# Editing a minibinder against archaeal prefoldin subunit beta

The target is prefoldin subunit beta from Archaea.

Target sequence: MVDLNLGPYVQDQMKQAETLQKQLETLLAQQYQYEVKSREDKKTLEYLNKSNNDDEIYRGVGTILVKVKDVESFKKEIEEDVEISEMRLKSIKEQVNQLNAKLKTITDEINKLYQKGNVKN

Starting binder: SKEELKKAIEELEYQVEFAENVLEEVKENKKKGKNPYKEIKKLLKIMQNYIKAQGLVSILPKDELGEIYVKLFKKLSKYISEILKEASS

A model of the two together, with the target as the first chain:
Amino acid sequence: MVDLNLGPYVQDQMKQAETLQKQLETLLAQQYQYEVKSREDKKTLEYLNKSNNDDEIYRGVGTILVKVKDVESFKKEIEEDVEISEMRLKSIKEQVNQLNAKLKTITDEINKLYQKGNVKN
Amino acid sequence: SKEELKKAIEELEYQVEFAENVLEEVKENKKKGKNPYKEIKKLLKIMQNYIKAQGLVSILPKDELGEIYVKLFKKLSKYISEILKEASS
Repeated sequence: MVDLNLGPYVQDQMKQAETLQKQLETLLAQQYQYEVKSREDKKTLEYLNKSNNDDEIYRGVGTILVKVKDVESFKKEIEEDVEISEMRLKSIKEQVNQLNAKLKTITDEINKLYQKGNVKN
Repeated sequence: SKEELKKAIEELEYQVEFAENVLEEVKENKKKGKNPYKEIKKLLKIMQNYIKAQGLVSILPKDELGEIYVKLFKKLSKYISEILKEASS
């Protein structure tokens, strides 16, 4: 049996969890933004692939709409944006997985301490 | 599906309300000089549910329901951060 004062240890673990959770919040917000952008770009590509040469296509530039003169160049631009977004999503999801694993480790550790009765109410 | 997202929103609303109550309990116990061990146990369950709720973020639609879910998820994240801050100070 280990005779330790676990109050400060639990507080330190909670401080680490706070740091990790704040990092998670930032990453998950970025993940959502890239998920939305990728899905929107993919929908745009679907429409462009269905369009014909007679269709007039406009894109937003700030507060104005500008006619797209070169649809194939526009398609390639969107395809590149999707590739970048998907690459960044892969990196973000890996980081989220790592932070979730660290948080799970911390919560499991605290839970074990409560089960042993080593942390006083 | 749309029905599954609506149910997920209801569950997340409950978790946000629960986390808000836990934050208030931690603050009250801190003012009274009491140790918030019971509130910490509740926080651990909230964090488990938070980790599970992350799974929907990657598949949320860009519509009214998806935006509601994201808003609630951010609110839950904020309450968790505040509880952790109060419990660690």

Every structure and binding outcome here is a computed prediction, not a measurement.

## S88Q

The starting binder is the first reference, the best design so far. In its third helix, Ser88 rests against target Met14 and Lys15. With S88Q, the binder is predicted to be a far weaker hit than the reference. The candidate cannot be placed reliably on the target, perhaps because glutamine is too long for this site.

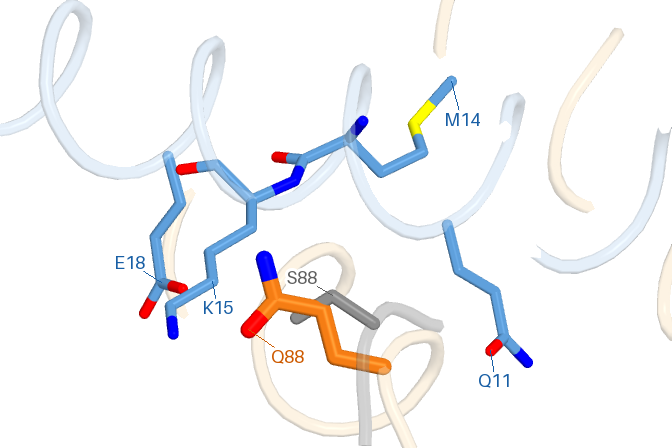
S88Q overlaid on the reference pose, with the old side chain gray, the new one orange, and target Gln11, Met14, Lys15 and Glu18 blue. Dashes in these pictures mark polar contacts in a single prediction; the text goes by what most predictions agree on, which may be fewer bonds.

## L84Y

One turn earlier, binder Leu84 lies against target Met14, Ala17 and Glu18. In the modeled complex, the L84Y variant binds far less favorably than the reference. Again no dependable arrangement emerges. Tyrosine's size and polar hydroxyl may together be hard to accommodate.

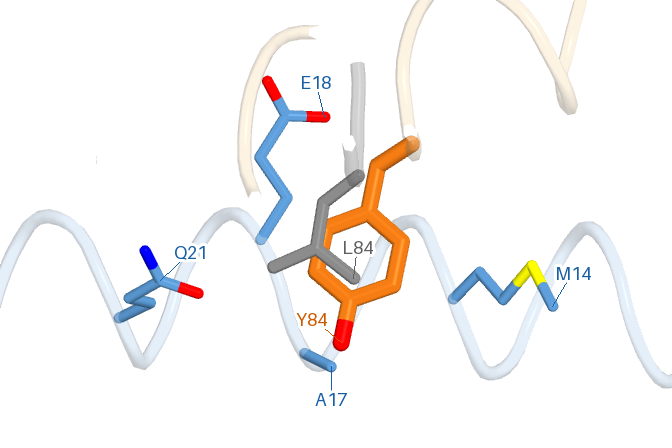
L84Y beside target Met14, Ala17, Glu18 and Gln21.

## Y37H

Tyr37, in the binder's second helix, contacts target Tyr114. Carrying Y37H, the binder is predicted to form a far stronger interaction than the reference does. His37 keeps the contact, adds a hydrogen bond to Tyr114 and reaches target Val119. Elsewhere, target Gln21 loses a hydrogen bond with binder Ser81 but meets binder Leu84. The smaller ring probably places a polar atom where Tyr114 can use it. This candidate becomes the reference.

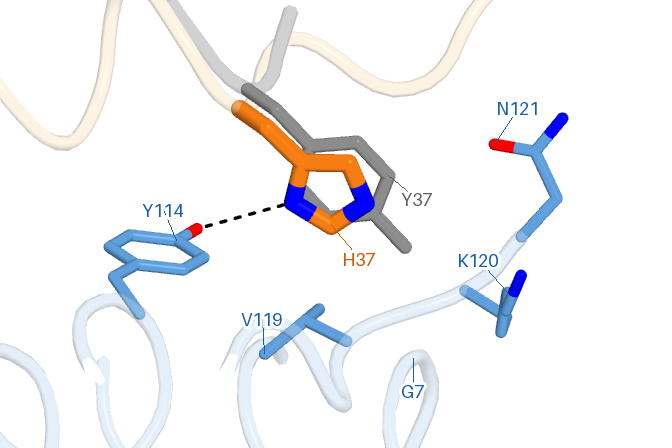
Y37H with target residues including Tyr114 and Val119.

## V57I

At the far end of helix 2, binder Val57 touches target Tyr32. The V57I edit raises predicted affinity over the reference. Ile57 spans both Leu28 and Tyr32 of the target, so its extra methyl group likely buries more nonpolar surface. The reference now carries Y37H/V57I.

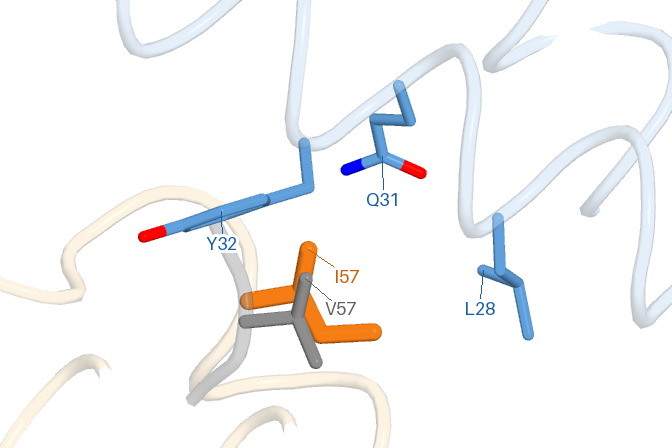
V57I beside target Leu28, Gln31 and Tyr32.

## S88D

Binder Ser88 still sits against target Met14 and Lys15. Applied to the reference, S88D is predicted to be highly detrimental to binding. Asp88 lies close to target Glu18, which loses its contact with binder Lys85. Repulsion between the negative charges is a likely cause.

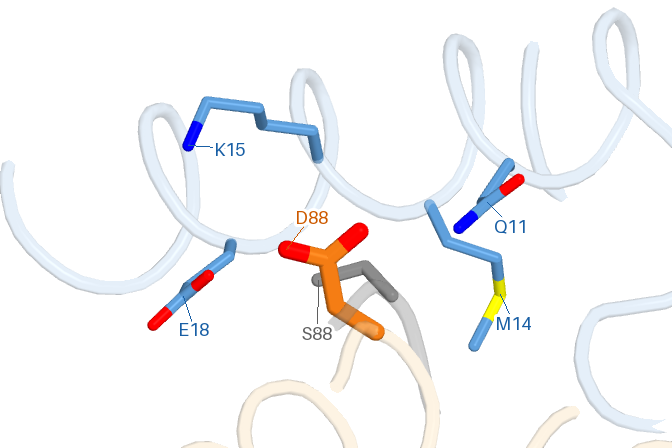
S88D among target Gln11, Met14, Lys15 and Glu18.

## M47L/V70S/A87L/S88A

Binder Met47 meets target Thr107, Val70 meets target Tyr32, and Ala87 and Ser88 share target Met14. With M47L/V70S/A87L/S88A, the binder is predicted to be a hit comparable to the reference. These contacts persist, while Leu47 adds target Leu103 and the Ala88 backbone hydrogen-bonds to target Gln11. The edits may be individually mild or may offset one another, and none is kept.

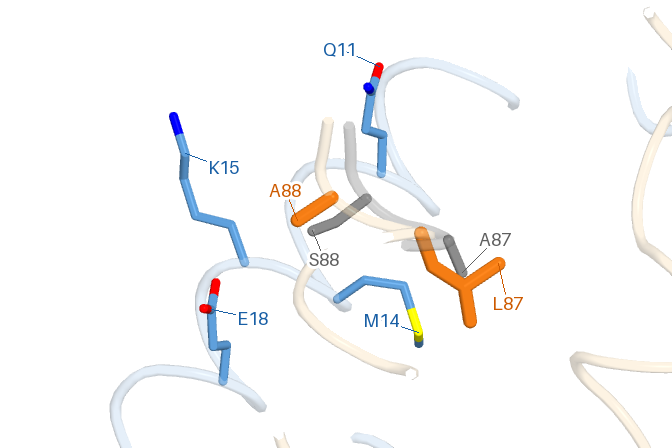
S88A and A87L near target Gln11, Met14, Lys15 and Glu18.

## G33L/H37F/I57N/S88W

Binder loop residue Gly33 has no lasting target contact. His37 hydrogen-bonds to target Tyr114, Ile57 covers target Leu28 and Tyr32, and Ser88 adjoins target Met14 and Lys15. In the model, the G33L/H37F/I57N/S88W variant binds much less favorably than the reference. Its placement is uncertain. Removing histidine's hydrogen bonding, making position 57 polar and enlarging position 88 could each contribute.

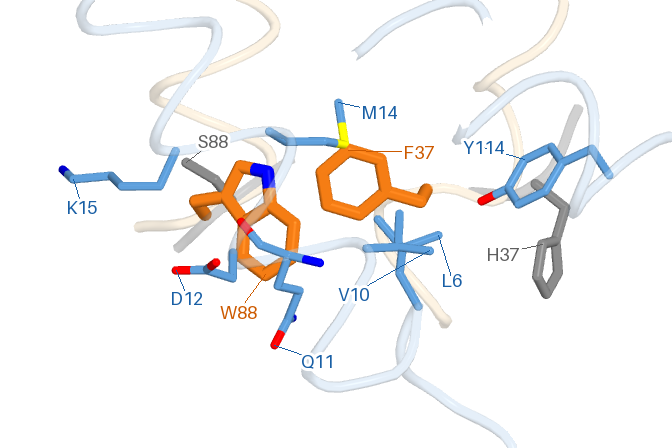
S88W and H37F overlaid on the reference pose, near target Met14, Lys15 and Tyr114.

## L60E

In a binder loop, Leu60 leans on target Tyr32 while its backbone hydrogen-bonds to target Arg39. Carrying L60E, the binder forms a weaker predicted interaction than the reference. Glu60 holds no stable contact, and binder Ile57 loses target Leu28. A carboxylate probably prefers water to the aromatic surface that leucine covers.

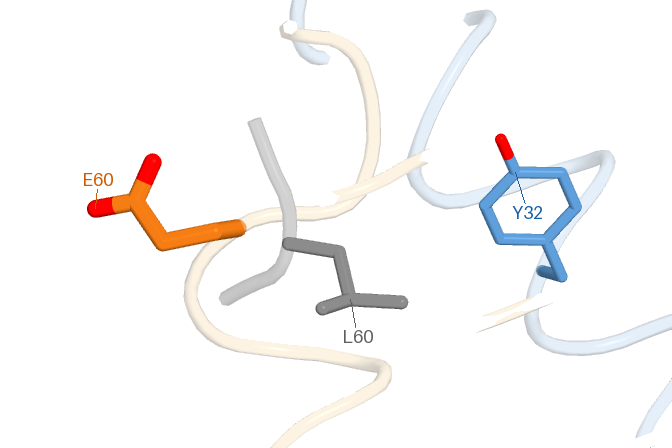
L60E beside target Tyr32.

## Y50F/I51L/A53K/L84F

Binder Tyr50 hydrogen-bonds to target Gln21, Ile51 touches target Asn100, and Ala53 has no regular partner. Leu84 spans target Met14, Ala17, Glu18 and Gln21. Together, Y50F/I51L/A53K/L84F leave predicted affinity about unchanged, and the reference stands. Lacking the hydroxyl, Phe50 trades its hydrogen bond for contact with target Leu28. Leu51 adds target Leu103 and Lys104, Lys53 stays unengaged, and Phe84 keeps its partners except Gln21. Gains and losses may cancel.

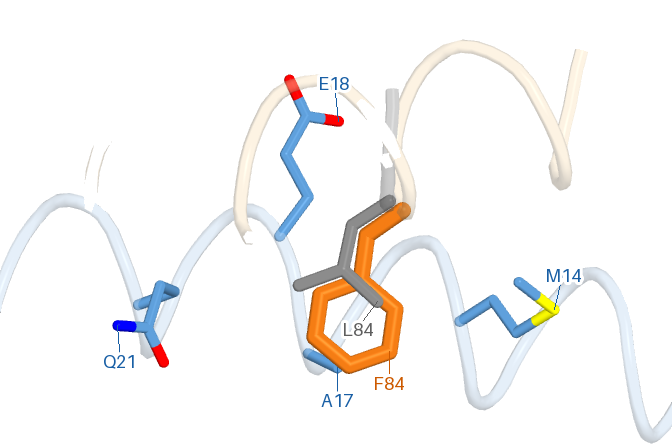
L84F against target Met14, Ala17, Glu18 and Gln21.

## L43Q

Leu43, in binder helix 2, only grazes target Met14. Applied to the reference, L43Q is predicted to harm binding severely. Gln43 is just as marginal, so its own contacts do not explain the result. However, binder His37 loses its hydrogen bond to target Tyr114, and binder Leu84 loses Met14. Leucine may support the binder's fold and thereby position other residues.

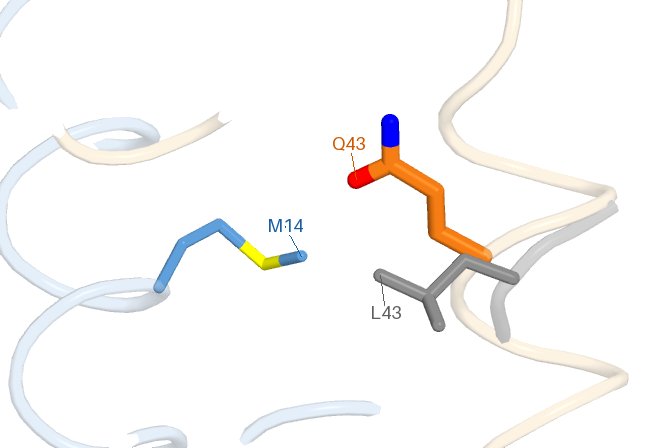
L43Q near target Met14.

## L84I

Binder Leu84 reaches target Met14, Ala17, Glu18 and Gln21. With L84I, the binder is expected to be a weaker hit than the reference. Ile84 keeps only Met14 and Glu18, and other shifts include the loss of binder Tyr50's hydrogen bond to Gln21. Because leucine and isoleucine are isomers, shape is the likely issue: branching nearer the backbone changes where the side chain can reach.

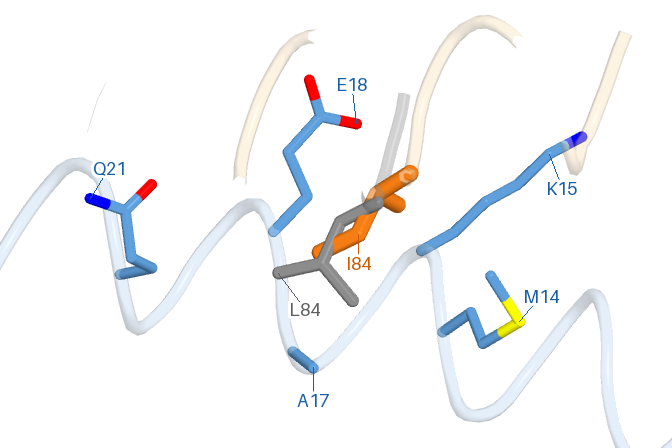
L84I with target Met14, Lys15, Ala17, Glu18 and Gln21.

## S58D

Binder loop residue Ser58 brushes target Gln31, Glu35, Arg39 and Lys93. In the computed complex, the S58D variant binds less favorably than the reference. Asp58 forms a salt bridge with Lys93 but also presses against Glu35. On this surface of mixed charge, repulsion appears to outweigh attraction.

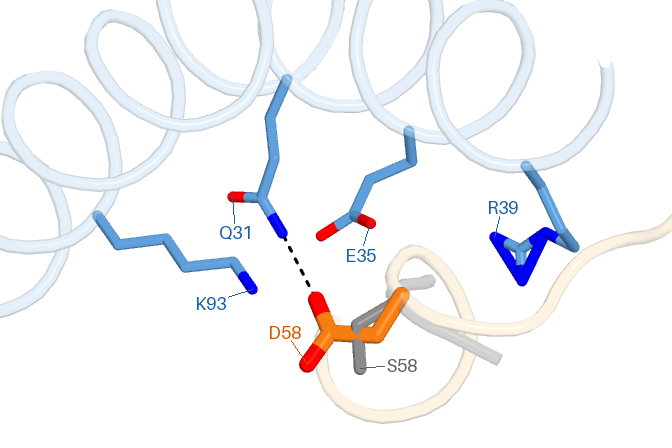
S58D among target Gln31, Glu35, Arg39 and Lys93.

## L60R/S81K/L84H/S88N

Binder Leu60 engages target Tyr32 and Arg39, Ser81 skims the surface around target Gln21, and Leu84 and Ser88 both touch target Met14. Carrying L60R/S81K/L84H/S88N, the binder is predicted to interact far more weakly than the reference. The model gives no trustworthy geometry. Replacing both leucines with polar side chains plausibly weakens the packing, but no single edit can be blamed.

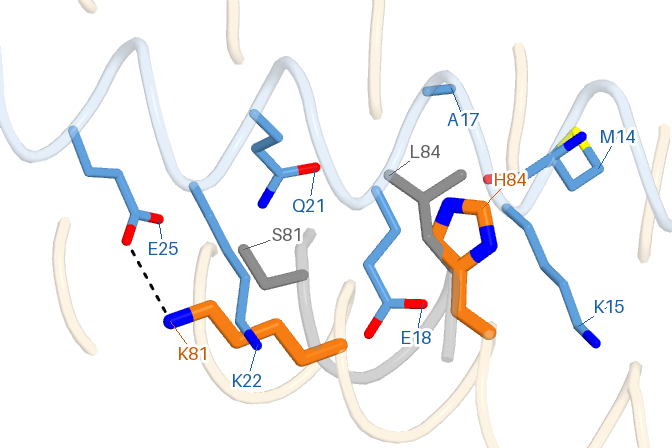
L84H and S81K with target residues including Met14, Glu18, Gln21 and Lys22.

## N35G/H37F/L44H/S77K

Binder Asn35 lightly contacts target Asp3, and His37 bonds to target Tyr114. Leu44 covers target Thr107, Ile110 and Asn111, while Ser77 meets target Glu25. The N35G/H37F/L44H/S77K edits sharply lower predicted affinity relative to the reference. The new contacts cannot be assigned reliably. Possible causes include lost hydrogen bonding at 37, polarity at 44 and crowding at 77.

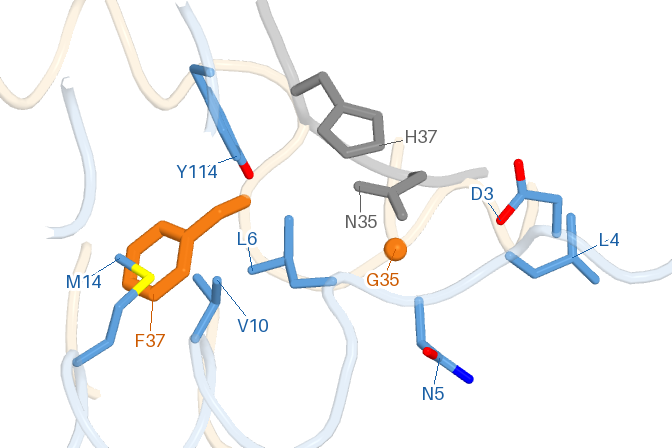
H37F and N35G overlaid on the reference pose, near target Asp3, Leu4 and Tyr114.

## I51E/V70I/S81A/S88A

Binder Ile51 touches target Asn100, and Val70 touches target Tyr32. Ser81 only skims the target, while Ser88 meets target Met14 and Lys15. Applied to the reference, I51E/V70I/S81A/S88A is predicted to benefit binding. Ile70 and Ala88 keep their predecessors' partners, Ala81 settles against target Lys22, and Glu51 largely withdraws from Asn100.

Elsewhere, binder Tyr50 moves from target Gln21 to Leu24 and Leu28, and binder Glu67 hydrogen-bonds to Tyr32. Binder His37 and Tyr50 lose their hydrogen bonds. Better nonpolar packing and alanine's preference for helices may explain the gain, though no edit is tested alone. All four enter the reference.

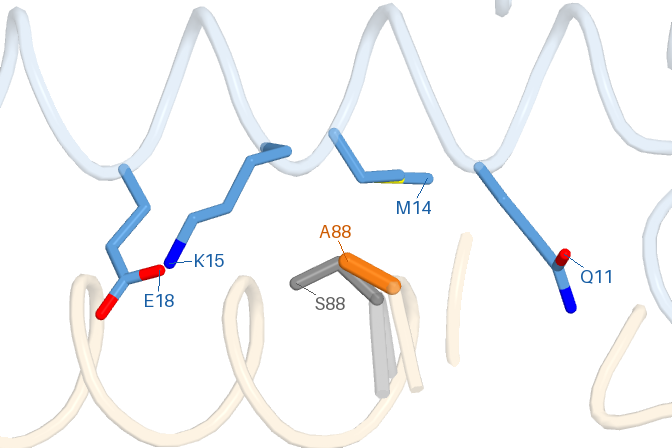
S88A beside target Gln11, Met14, Lys15 and Glu18.

## A87L

Near the end of helix 3, binder Ala87 contacts target Met14. With A87L, the binder is predicted to be about as strong a hit as the reference. Leu87 also reaches target Leu6, but this seemingly peripheral contact may be worth little. Alanine stays.

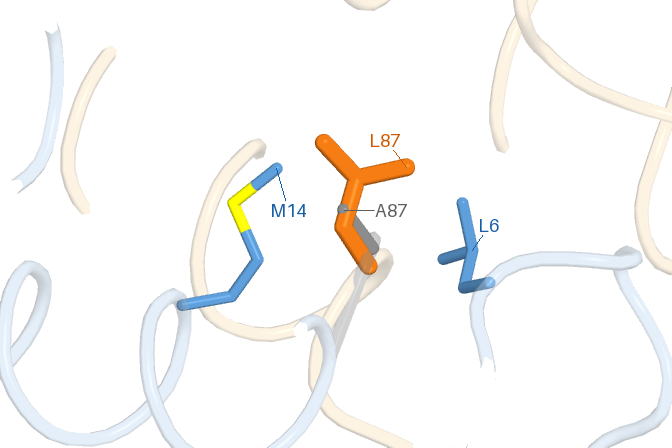
A87L near target Leu6 and Met14.

## I40L/Y50V/S58G/P61D

Binder Ile40 bridges target Met14 and Tyr114, and Tyr50 covers target Leu24 and Leu28. The Ser58 backbone bonds to target Arg39, which Pro61 merely brushes. In the model, the I40L/Y50V/S58G/P61D variant binds about as favorably as the reference and is not retained. The binder shifts: Leu40 meets target Gln11 and Met14, Val50 nearly loses contact, the Gly58 backbone bonds to target Gln31, and Asp61 forms a salt bridge with Arg39. New loop contacts may compensate for lost packing.

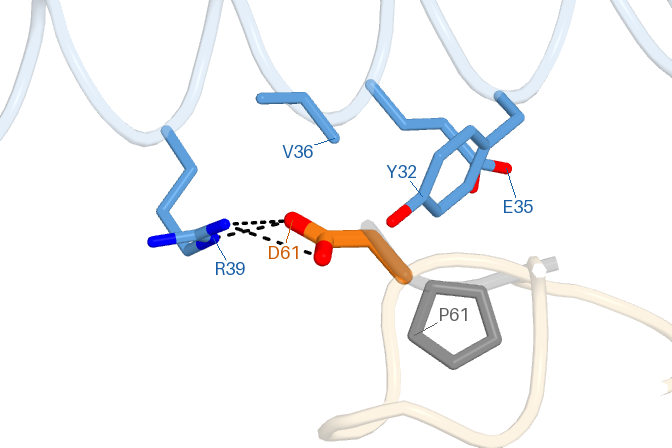
P61D near target Tyr32, Glu35, Val36 and Arg39, with the old binder overlaid on the new pose.

## I40M/K62V/L84F/A87S

Binder Ile40, Leu84 and Ala87 all touch target Met14, while Lys62 lies against target Val36 and Glu40. The I40M/K62V/L84F/A87S edits keep predicted affinity near that of the reference, which remains in place. Phe84 additionally reaches target Gln21, Leu103 and Thr107, and Ser87 keeps Met14. However, Met40 loses Met14, Val62 loses Glu40, and binder Glu67 and Ser77 lose hydrogen bonds. The broader packing may simply balance these losses.

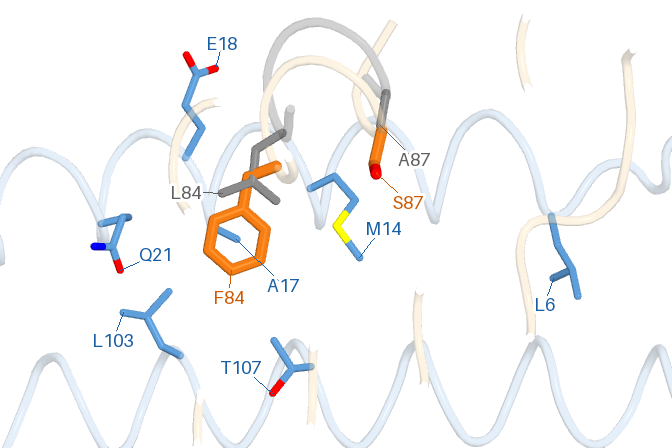
L84F and A87S with target residues including Met14, Gln21, Leu103 and Thr107.

## Y37H/I51E/V57I/V70I/S81A/S88A

The best design overall carries these six edits and is predicted, with a confidently modeled interface, to bind far better than the starting binder.

Final binder: SKEELKKAIEELEYQVEFAENVLEEVKENKKKGKNPHKEIKKLLKIMQNYEKAQGLISILPKDELGEIYIKLFKKLSKYIAEILKEAAS

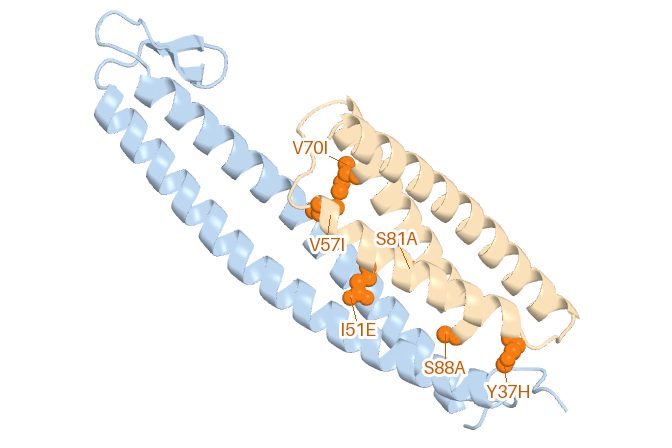
The final complex, with the target pale blue, the binder pale orange and the edited side chains as orange spheres.

The predictions favor a binder that covers the nonpolar patches along the target's helices. Around target Leu28 and Tyr32, they favor isoleucine at binder position 57 and leucine at 60, accompanied in the final model by Tyr50, Ile70 and Phe73. Near target Met14, binder position 84 suits leucine. Phenylalanine is tolerated there alongside other edits, whereas isoleucine and especially tyrosine fare worse. Position 88 does best small and uncharged, as serine or alanine.

Opposite target Tyr114, histidine is strongly preferred to tyrosine at binder position 37, although its hydrogen bond is absent from the final model. Binder Ile40, Leu44 and Met47 supply further nonpolar contact, and Gln54 and Ser77 hydrogen-bond to target Asn100 and Gln21, but their individual importance is untested.

The predictions argue against acidic side chains at binder positions 58 and 88, close to target Glu35 and Glu18. They also favor keeping Leu60 and Leu43 nonpolar, even though Leu43 hardly reaches the target.